The feature that stands out at this site is a tryptophan in a β-strand, with a short acidic turn close by that is rich in aspartate and glycine. A binder here has to offer the ring something greasy or aromatic, and also deal with a lot of negative charge and exposed backbone. The target is a bacterial DUF2442 domain-containing protein, and the binder is an antibody Fv with a heavy chain (HC) and a light chain (LC). Every structure and every binding outcome below came out of a prediction model; nothing was measured in a lab.

Target sequence: MLHLIDAKYVSDYRIWVSFDDGSDGVVNLSNLLKGPIFEPLKEFDQFKAFTVDPELETVVWSNGADLAPEFLKAHLEPNH

Starting binder, HC then LC: VH: QVQLQESGAEVMKPGASVKISCKATGYTFTNYKMEWVKQRPGHGLEWIGEIKPKDGSTYYNEKFKGKATFTADTSSNTAYMQLSSLTSEDSAVYYCARGWNIFDYWGQGTTLTVSS VL: DIELTQSPATLSVTPGDSVSLSCRASQSVDVHLHWYQQKSHESPRLLIKYAQLSESGIPSRFSGSGSGTDFTLSINSVETEDFGMYFCQQIYSKPRTFGGGTKLEIK

Here is the predicted structure of the unmutated complex.
Amino acid sequence: MLHLIDAKYVSDYRIWVSFDDGSDGVVNLSNLLKGPIFEPLKEFDQFKAFTVDPELETVVWSNGADLAPEFLKAHLEPNH
Amino acid sequence: QVQLQESGAEVMKPGASVKISCKATGYTFTNYKMEWVKQRPGHGLEWIGEIKPKDGSTYYNEKFKGKATFTADTSSNTAYMQLSSLTSEDSAVYYCARGWNIFDYWGQGTTLTVSS
Amino acid sequence: DIELTQSPATLSVTPGDSVSLSCRASQSVDVHLHWYQQKSHESPRLLIKYAQLSESGIPSRFSGSGSGTDFTLSINSVETEDFGMYFCQQIYSKPRTFGGGTKLEIK
Repeated sequence: MLHLIDAKYVSDYRIWVSFDDGSDGVVNLSNLLKGPIFEPLKEFDQFKAFTVDPELETVVWSNGADLAPEFLKAHLEPNH
Repeated sequence: QVQLQESGAEVMKPGASVKISCKATGYTFTNYKMEWVKQRPGHGLEWIGEIKPKDGSTYYNEKFKGKATFTADTSSNTAYMQLSSLTSEDSAVYYCARGWNIFDYWGQGTTLTVSS
Repeated sequence: DIELTQSPATLSVTPGDSVSLSCRASQSVDVHLHWYQQKSHESPRLLIKYAQLSESGIPSRFSGSGSGTDFTLSINSVETEDFGMYFCQQIYSKPRTFGGGTKLEIK
């Protein structure tokens, strides 16, 4: 099971994430914040206010939005 | 504590081969890539390439294909780089570094001197 | 290969000065650029990852900015332990490449 270790805001709708399998990278969420629970996160101040939940071991926002570690890993910006 | 311990300094003659080791402790060896970097005195850093210890797959900077060969031993948590057909251009400090996209821990460096 | 050009090659400063080190990429690397410090006889040390994220344990006087082709490492109020070499690295594409370095030295 994949777990998120850490996450930091980078710029725009980008966050850096690291996982317990040793991988890390940047995810661009600008086109991935879809649906009513994610709509408020389009405001940068709300977007930046994510935390890594120690129980879920993933990114969460105070409004209850979260993103699964597998989803974040699948959308890491590629190396060329 | 993550640690990368490289083998000791080497003095070699042109034409020889050398094998540098990098022993990893303090983390799951097969979860990360091992990166290799060359630093010549007074010059910058050059990426040589990488190995994934989990499956042994490698990627080489084109400049080092035929020069460098990477292996890894998962039973001893040790990565190796062999440099062949040594010339004075190979005199440098060689680092291993734990990777994926961030080189967050580095070995202490292995100084290689190739002299006639 | 993506070339990284660091300038200046040498910065001579007095402790307490604030400085900026430049790294320019030959093509866009987006935010995929890291900064390292290397003191004499030591291995490189990661300072800043992904252009602007401080690595754990790095003093707050170090900060990074930029995206695309132009990147800056800033040191606010240089301390004596900060003297040494500074390298940028791109991880946007392979081969991974480093800049030629900037030497920060005491005036």

Numbering simply runs along each chain from its first residue, so it won't match the usual antibody schemes. The tryptophan is W16, and the acidic turn runs from D20 to D24. Each variant was built on the current lead, which at the outset was the starting design.

The first variant carried H to Y at position 32 of LC, in CDR-L1. It should bind the target more tightly than the starting design, by a clear margin, so it became the current lead. H32 had touched V26 and E77 on the target and hydrogen-bonded to E77. Y32 kept the V26 contact and the hydrogen bond, while a backbone-to-backbone hydrogen bond between LC Y92 and the target's H80 disappeared. My inference is that tyrosine suits this spot because it pairs a large aromatic ring for V26 with a hydroxyl for E77.

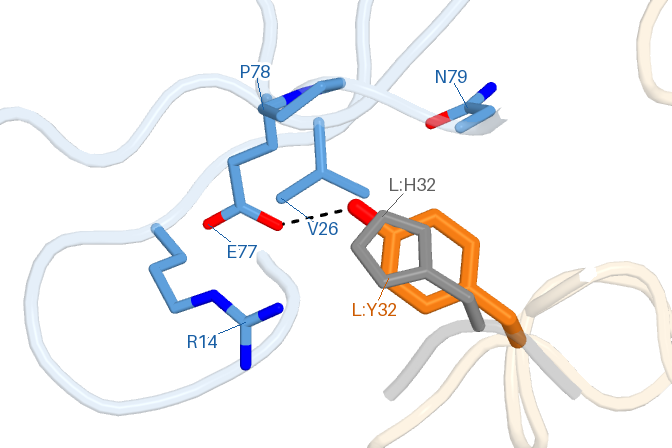
Close-up of H to Y at LC position 32, with the old side chain in gray, the new one in orange and target residues R14, V26, E77, P78 and N79 in blue. Here and below, any dashes link polar atoms that lie close in one sampled model; the text counts only contacts that most of the models share.

The next variant combined two mutations: N to D at position 101 of HC (CDR-H3) and Y to R at position 92 of LC (CDR-L3). Adding this pair to the binder should make binding much weaker, so the lead stayed put. N101 had used its side chain to hydrogen-bond to the backbone of D24. D101 leaned against W16 instead, with its negative charge near that of D24, and repulsion there is a plausible cause. Position 92 had only a marginal contact with H80 before and after. The whole binder also moved: HC N31 and Y32 left D21 and G22 for I5 and D6, HC K54 picked up the backbone of D20, and LC K49 lost W16. With two mutations and a shifted pose, the blame can't be divided.

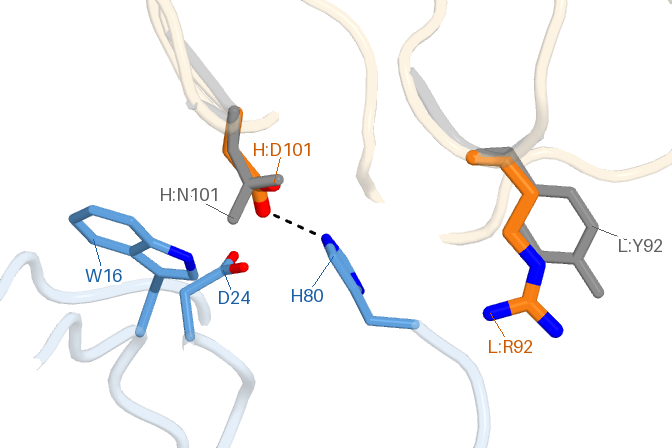
Close-up of N to D at HC position 101 and Y to R at LC position 92, with the old binder laid onto the new pose and target residues W16, D24 and H80 shown.

Then came V to D at position 31 of LC, in CDR-L1. Affinity annotation (V31D): a large predicted decline from the current lead, so it was dropped. V31 had rested against V10, one nonpolar side chain against another. With D31 the model couldn't settle on a trustworthy placement, so there are no new contacts to read. The likely problem is a charged side chain put where a greasy one had been meeting a valine.

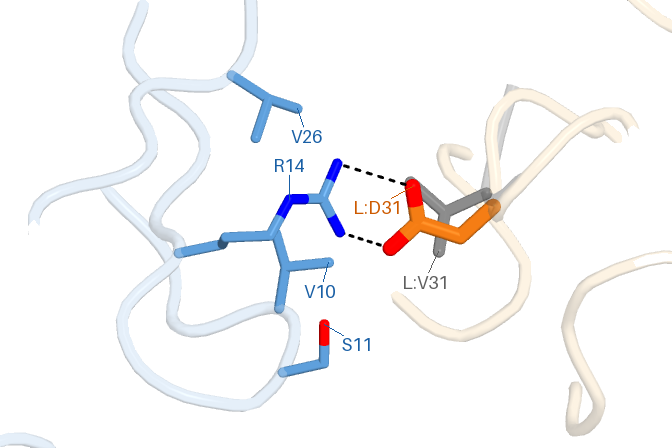
Close-up of V to D at LC position 31, with target residues V10, S11, R14 and V26.

The following variant had Y to P at position 32 of HC, in CDR-H1. Our model suggests that this mutation does not noticeably affect recognition of the target, and the lead was left unchanged. Y32 had sat against G22, whereas P32 made no lasting contact. The backbone hydrogen bond between LC Y92 and H80 came back, which may have offset the loss. Glycine has no side chain to grip, so the tyrosine was perhaps contributing little.

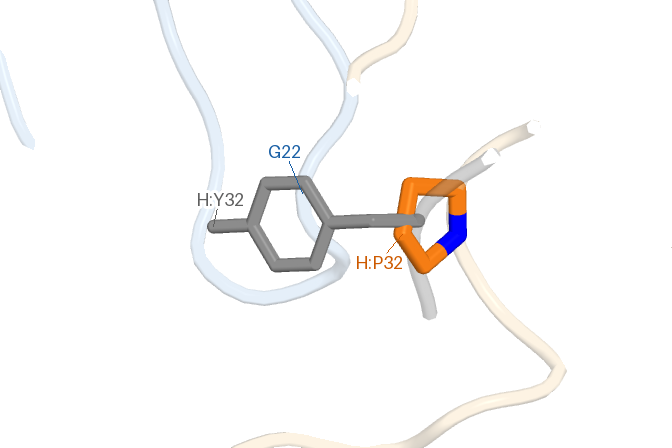
Close-up of Y to P at HC position 32, with target residue G22.

Q to V at position 52 of LC, in CDR-L2, was the next mutation. Note re Q52V: it is predicted to improve affinity for the target, clearly though not dramatically, and it was carried forward as the current lead. Q52 had reached the backbone of V10 with a side-chain hydrogen bond. V52 gave that up and nestled against V10 instead. A plausible reading is that a small nonpolar side chain matches this valine better than a polar amide does.

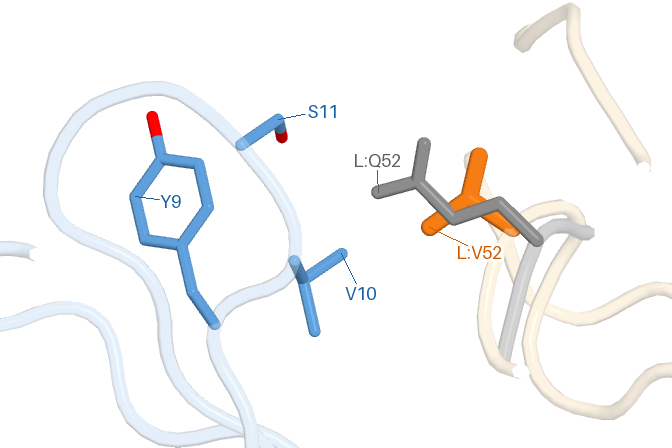
Close-up of Q to V at LC position 52, with target residues Y9, V10 and S11.

Another double variant paired I to L at position 102 of HC (CDR-H3) with Y to N at position 92 of LC (CDR-L3). If this pair is tested, it should come out about level with the current lead, which therefore stayed as it was. I102 had touched both W16 and D24, and L102 kept only D24. Y92 had packed against H80 and hydrogen-bonded to it through its own backbone, and N92 was left with a faint contact. Meanwhile the side chain of LC R96 gained a hydrogen bond to the backbone of H80, which may have made up some of the difference. Leucine is as greasy as isoleucine, so a mild effect there would be no surprise, but the pair can't be separated.

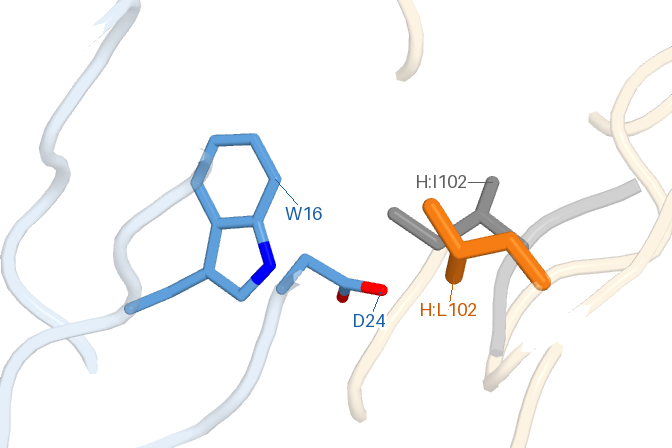
Close-up of I to L at HC position 102, with target residues W16 and D24.

D to E at position 30 of LC, in CDR-L1, looks like the gentlest change possible. The D30E variant should nonetheless bind the target much less tightly than the current lead, and it was rejected. Both acids formed a salt bridge with R14, and both sat near the like-charged E77. Elsewhere HC N101 gained a hydrogen bond to N79, and HC I102 lost its contact with W16. These contacts don't really account for so large a drop. Glutamate's extra length may simply fit less well.

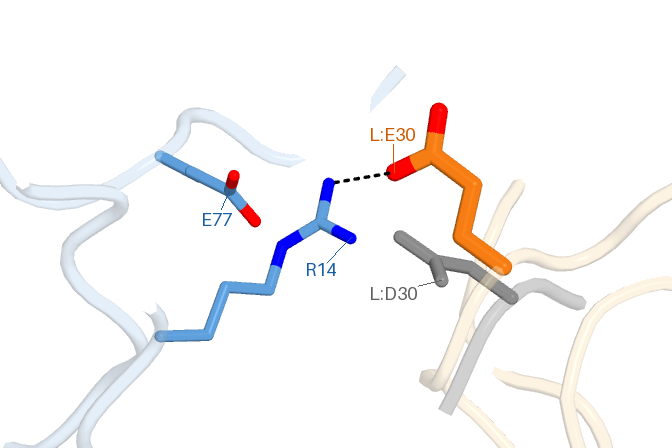
Close-up of D to E at LC position 30, with target residues R14 and E77.

The next variant changed Y to M at position 50 of LC, in CDR-L2. Adding Y50M to the binder should make binding much weaker, so the lead held. Y50 had done three jobs: it packed against W16 and V26 and hydrogen-bonded to D24. M50 kept only W16. HC I102 also let go of D24, though HC N101 gained a hydrogen bond to N79. Methionine is greasy enough for tryptophan but lacks the hydroxyl, and that is probably part of what was missed.

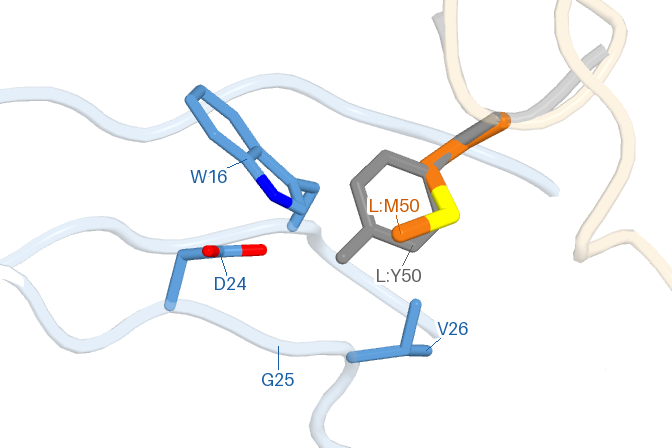
Close-up of Y to M at LC position 50, with target residues W16, D24, G25 and V26.

Two mutations followed together: W to N at position 100 of HC (CDR-H3) and P to T at position 95 of LC (CDR-L3). Affinity annotation (W100N with P95T): a clear predicted improvement over the current lead, so both were carried forward. W100 had lain against G22 and S23. N100 replaced that with a side-chain hydrogen bond to the backbone of G22. Position 95 had no lasting contact either way. A compact polar side chain seems a sensible partner for exposed glycine backbone, but the two mutations were never separated.

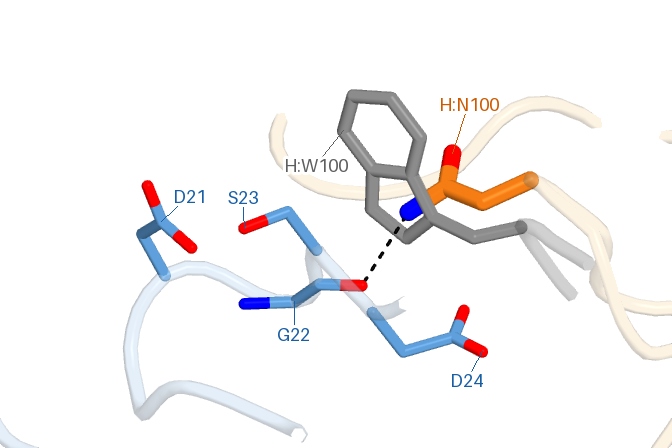
Close-up of W to N at HC position 100, with target residues D21, G22, S23 and D24.

The next pair was I to V at position 102 of HC and Y to D at position 50 of LC. Our model suggests that this combination strongly hinders recognition of the target, and the lead was kept. I102 had been touching W16 and D24, and Y50 had been holding W16, V26 and D24. With both changed, the model gave no placement it could stand behind. Putting an aspartate where the tyrosine had met D24 invites charge repulsion, which may be the main fault, though the valine can't be cleared.

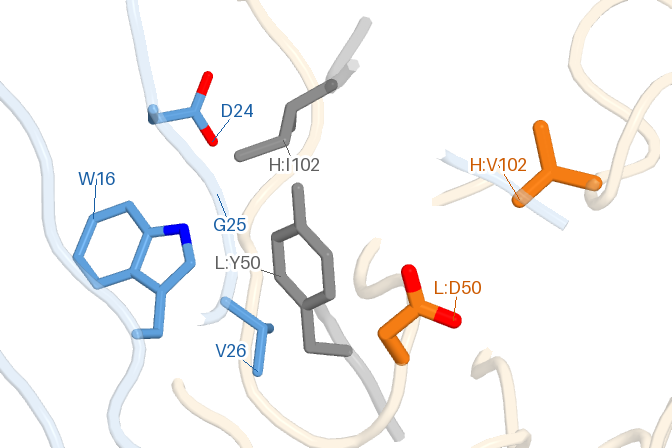
Close-up of Y to D at LC position 50 and I to V at HC position 102, with target residues W16, D24, G25 and V26.

Next were N to Q at position 100 of HC and L to N at position 53 of LC (CDR-L2). Note re N100Q with L53N: the pair is predicted to weaken affinity for the target, plainly but not drastically, so it went no further. Q100 swapped the hydrogen bond to the G22 backbone for contact with D24. L53 had packed on K8 and W16, while N53 hydrogen-bonded to the backbones of Y9 and V10. The binder shifted as well: HC N31 and Y32 moved to I5, HC K52 met G22, and HC N101 lost its bond to the D24 backbone. Losing a greasy side chain from W16 probably hurt, but the pairing leaves that open.

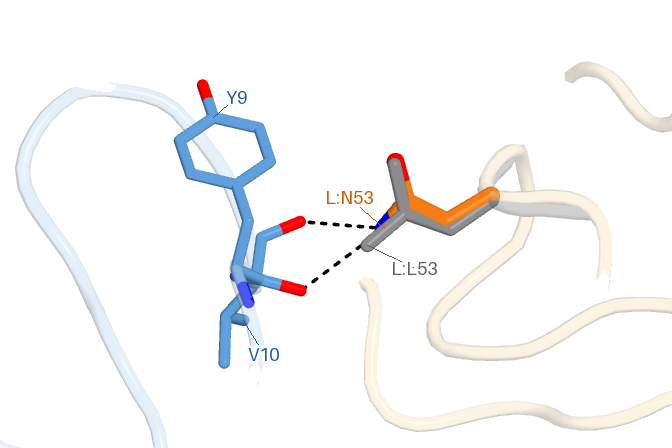
Close-up of L to N at LC position 53, with the old binder laid onto the new pose and target residues Y9 and V10 shown.

N to D at position 101 of HC then appeared on its own. If N101D is tested, it should come out far behind the current lead, which was retained. The hydrogen bond from N101 to the D24 backbone was gone, and D101 had no more than a glancing contact with N79. Losing that bond is the likeliest cause. Here no partner mutation shares the blame.

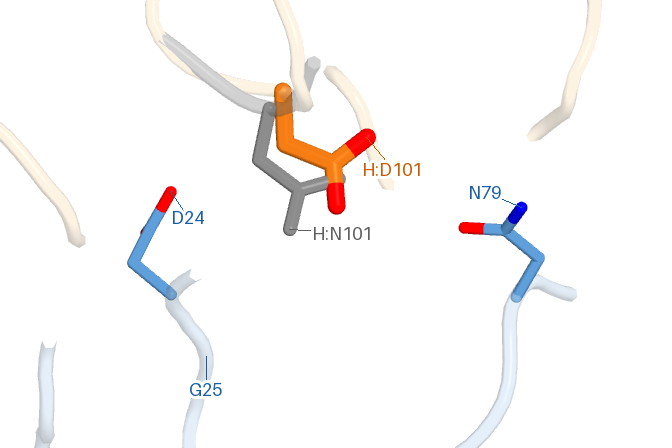
Close-up of N to D at HC position 101, with target residues D24, G25 and N79.

Another variant joined N to R at position 31 of HC (CDR-H1) with N to W at position 100 of HC. It should bind the target far less tightly than the current lead, and was set aside. R31 kept the D21 contact of N31 and added a side-chain hydrogen bond to the backbone of D20. W100, however, found no stable partner, and the hydrogen bond from N100 to the G22 backbone was lost. That loss may outweigh what the arginine gained, though the contacts alone don't settle it.

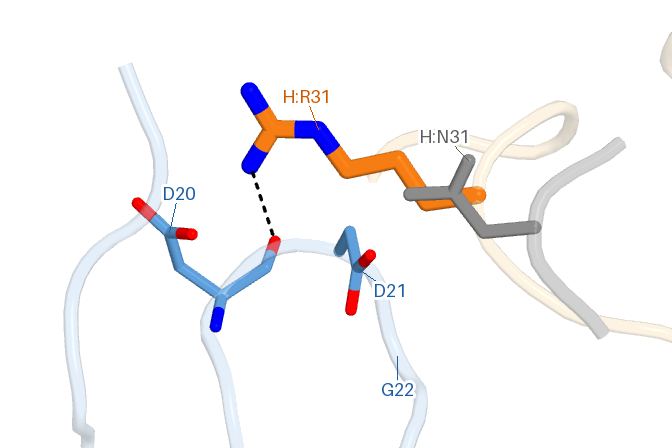
Close-up of N to R at HC position 31, with target residues D20, D21 and G22.

HC position 101 changed again, this time from N to V. Adding N101V to the binder should make binding much weaker, so the lead stood. V101 rested against N79 and could not replace the hydrogen bond to the D24 backbone. Valine carries no charge, so repulsion can't explain this drop. The missing polar side chain probably does.

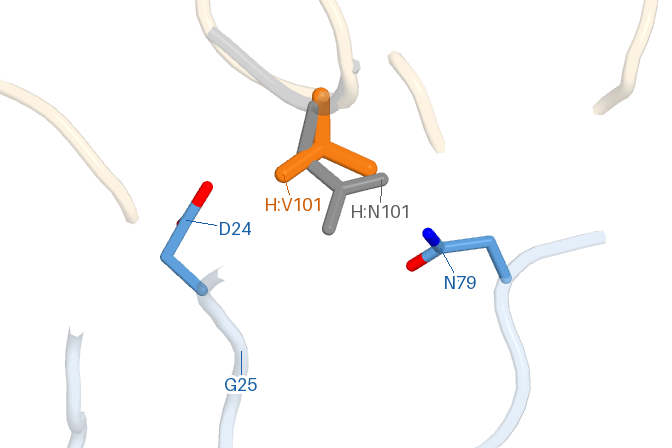
Close-up of N to V at HC position 101, with target residues D24, G25 and N79.

N to R at position 31 of HC also turned up alongside L to Y at position 53 of LC. Affinity annotation (N31R with L53Y): a large predicted decline from the current lead, so neither was kept. R31 moved from D21 to I5 and D20. Y53 gave up K8 and W16 for Y9 and V10, with a hydrogen bond to the V10 backbone. The pose shifted, costing HC Y32 its G22 contact, HC I102 its D24 contact, and HC N101 its side-chain bond to the D24 backbone. New contacts from HC K54 to D21 and HC N100 to D24, plus a hydrogen bond from the backbone of N101 to D24, didn't compensate. The bulkier tyrosine may not fit where leucine did, but the arginine is equally suspect.

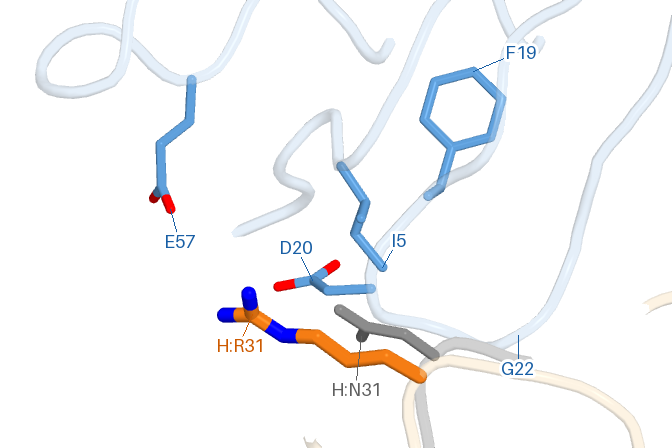
Close-up of N to R at HC position 31, with the old binder laid onto the new pose and target residues I5, F19, D20, G22 and E57 shown.

That leaves the lead with W100N in HC and H32Y, Q52V and P95T in LC as the overall best. It is predicted to bind far better than the starting design.

Best design, HC then LC: VH: QVQLQESGAEVMKPGASVKISCKATGYTFTNYKMEWVKQRPGHGLEWIGEIKPKDGSTYYNEKFKGKATFTADTSSNTAYMQLSSLTSEDSAVYYCARGNNIFDYWGQGTTLTVSS VL: DIELTQSPATLSVTPGDSVSLSCRASQSVDVYLHWYQQKSHESPRLLIKYAVLSESGIPSRFSGSGSGTDFTLSINSVETEDFGMYFCQQIYSKTRTFGGGTKLEIK

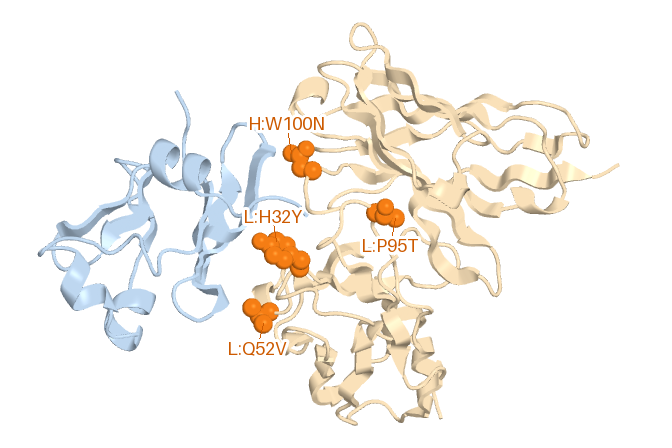
The whole final complex, with the target in pale blue, the binder in pale orange and the side chains that differ from the start as orange spheres.

So what does this target want, going by the predictions? At HC 101 they favor asparagine, whose side chain reaches the D24 backbone; aspartate and valine each failed there alone. At LC 50 they favor tyrosine, which serves W16, V26 and D24 at once; methionine alone fell well short, and aspartate failed in a pair. Along V10 they favor small nonpolar side chains, with valine at LC 31 and 52, and no acid at 31. LC 30 should stay aspartate facing R14, since even glutamate cost a lot. Tyrosine is favored at LC 32, near V26 and E77.

Other positions are less certain because their mutations came in pairs. Asparagine at HC 100 looks better than tryptophan or glutamine, and leucine at LC 53 better than asparagine or tyrosine. HC 102 probably wants a greasy side chain for W16 and D24, with leucine seemingly tolerated. Arginine at HC 31 appeared only in losing pairs, despite the acidic surroundings. HC 32 looks forgiving. Above all, the predictions advise against adding negative charge near D24 or giving up the hydrogen bonds to the turn's backbone.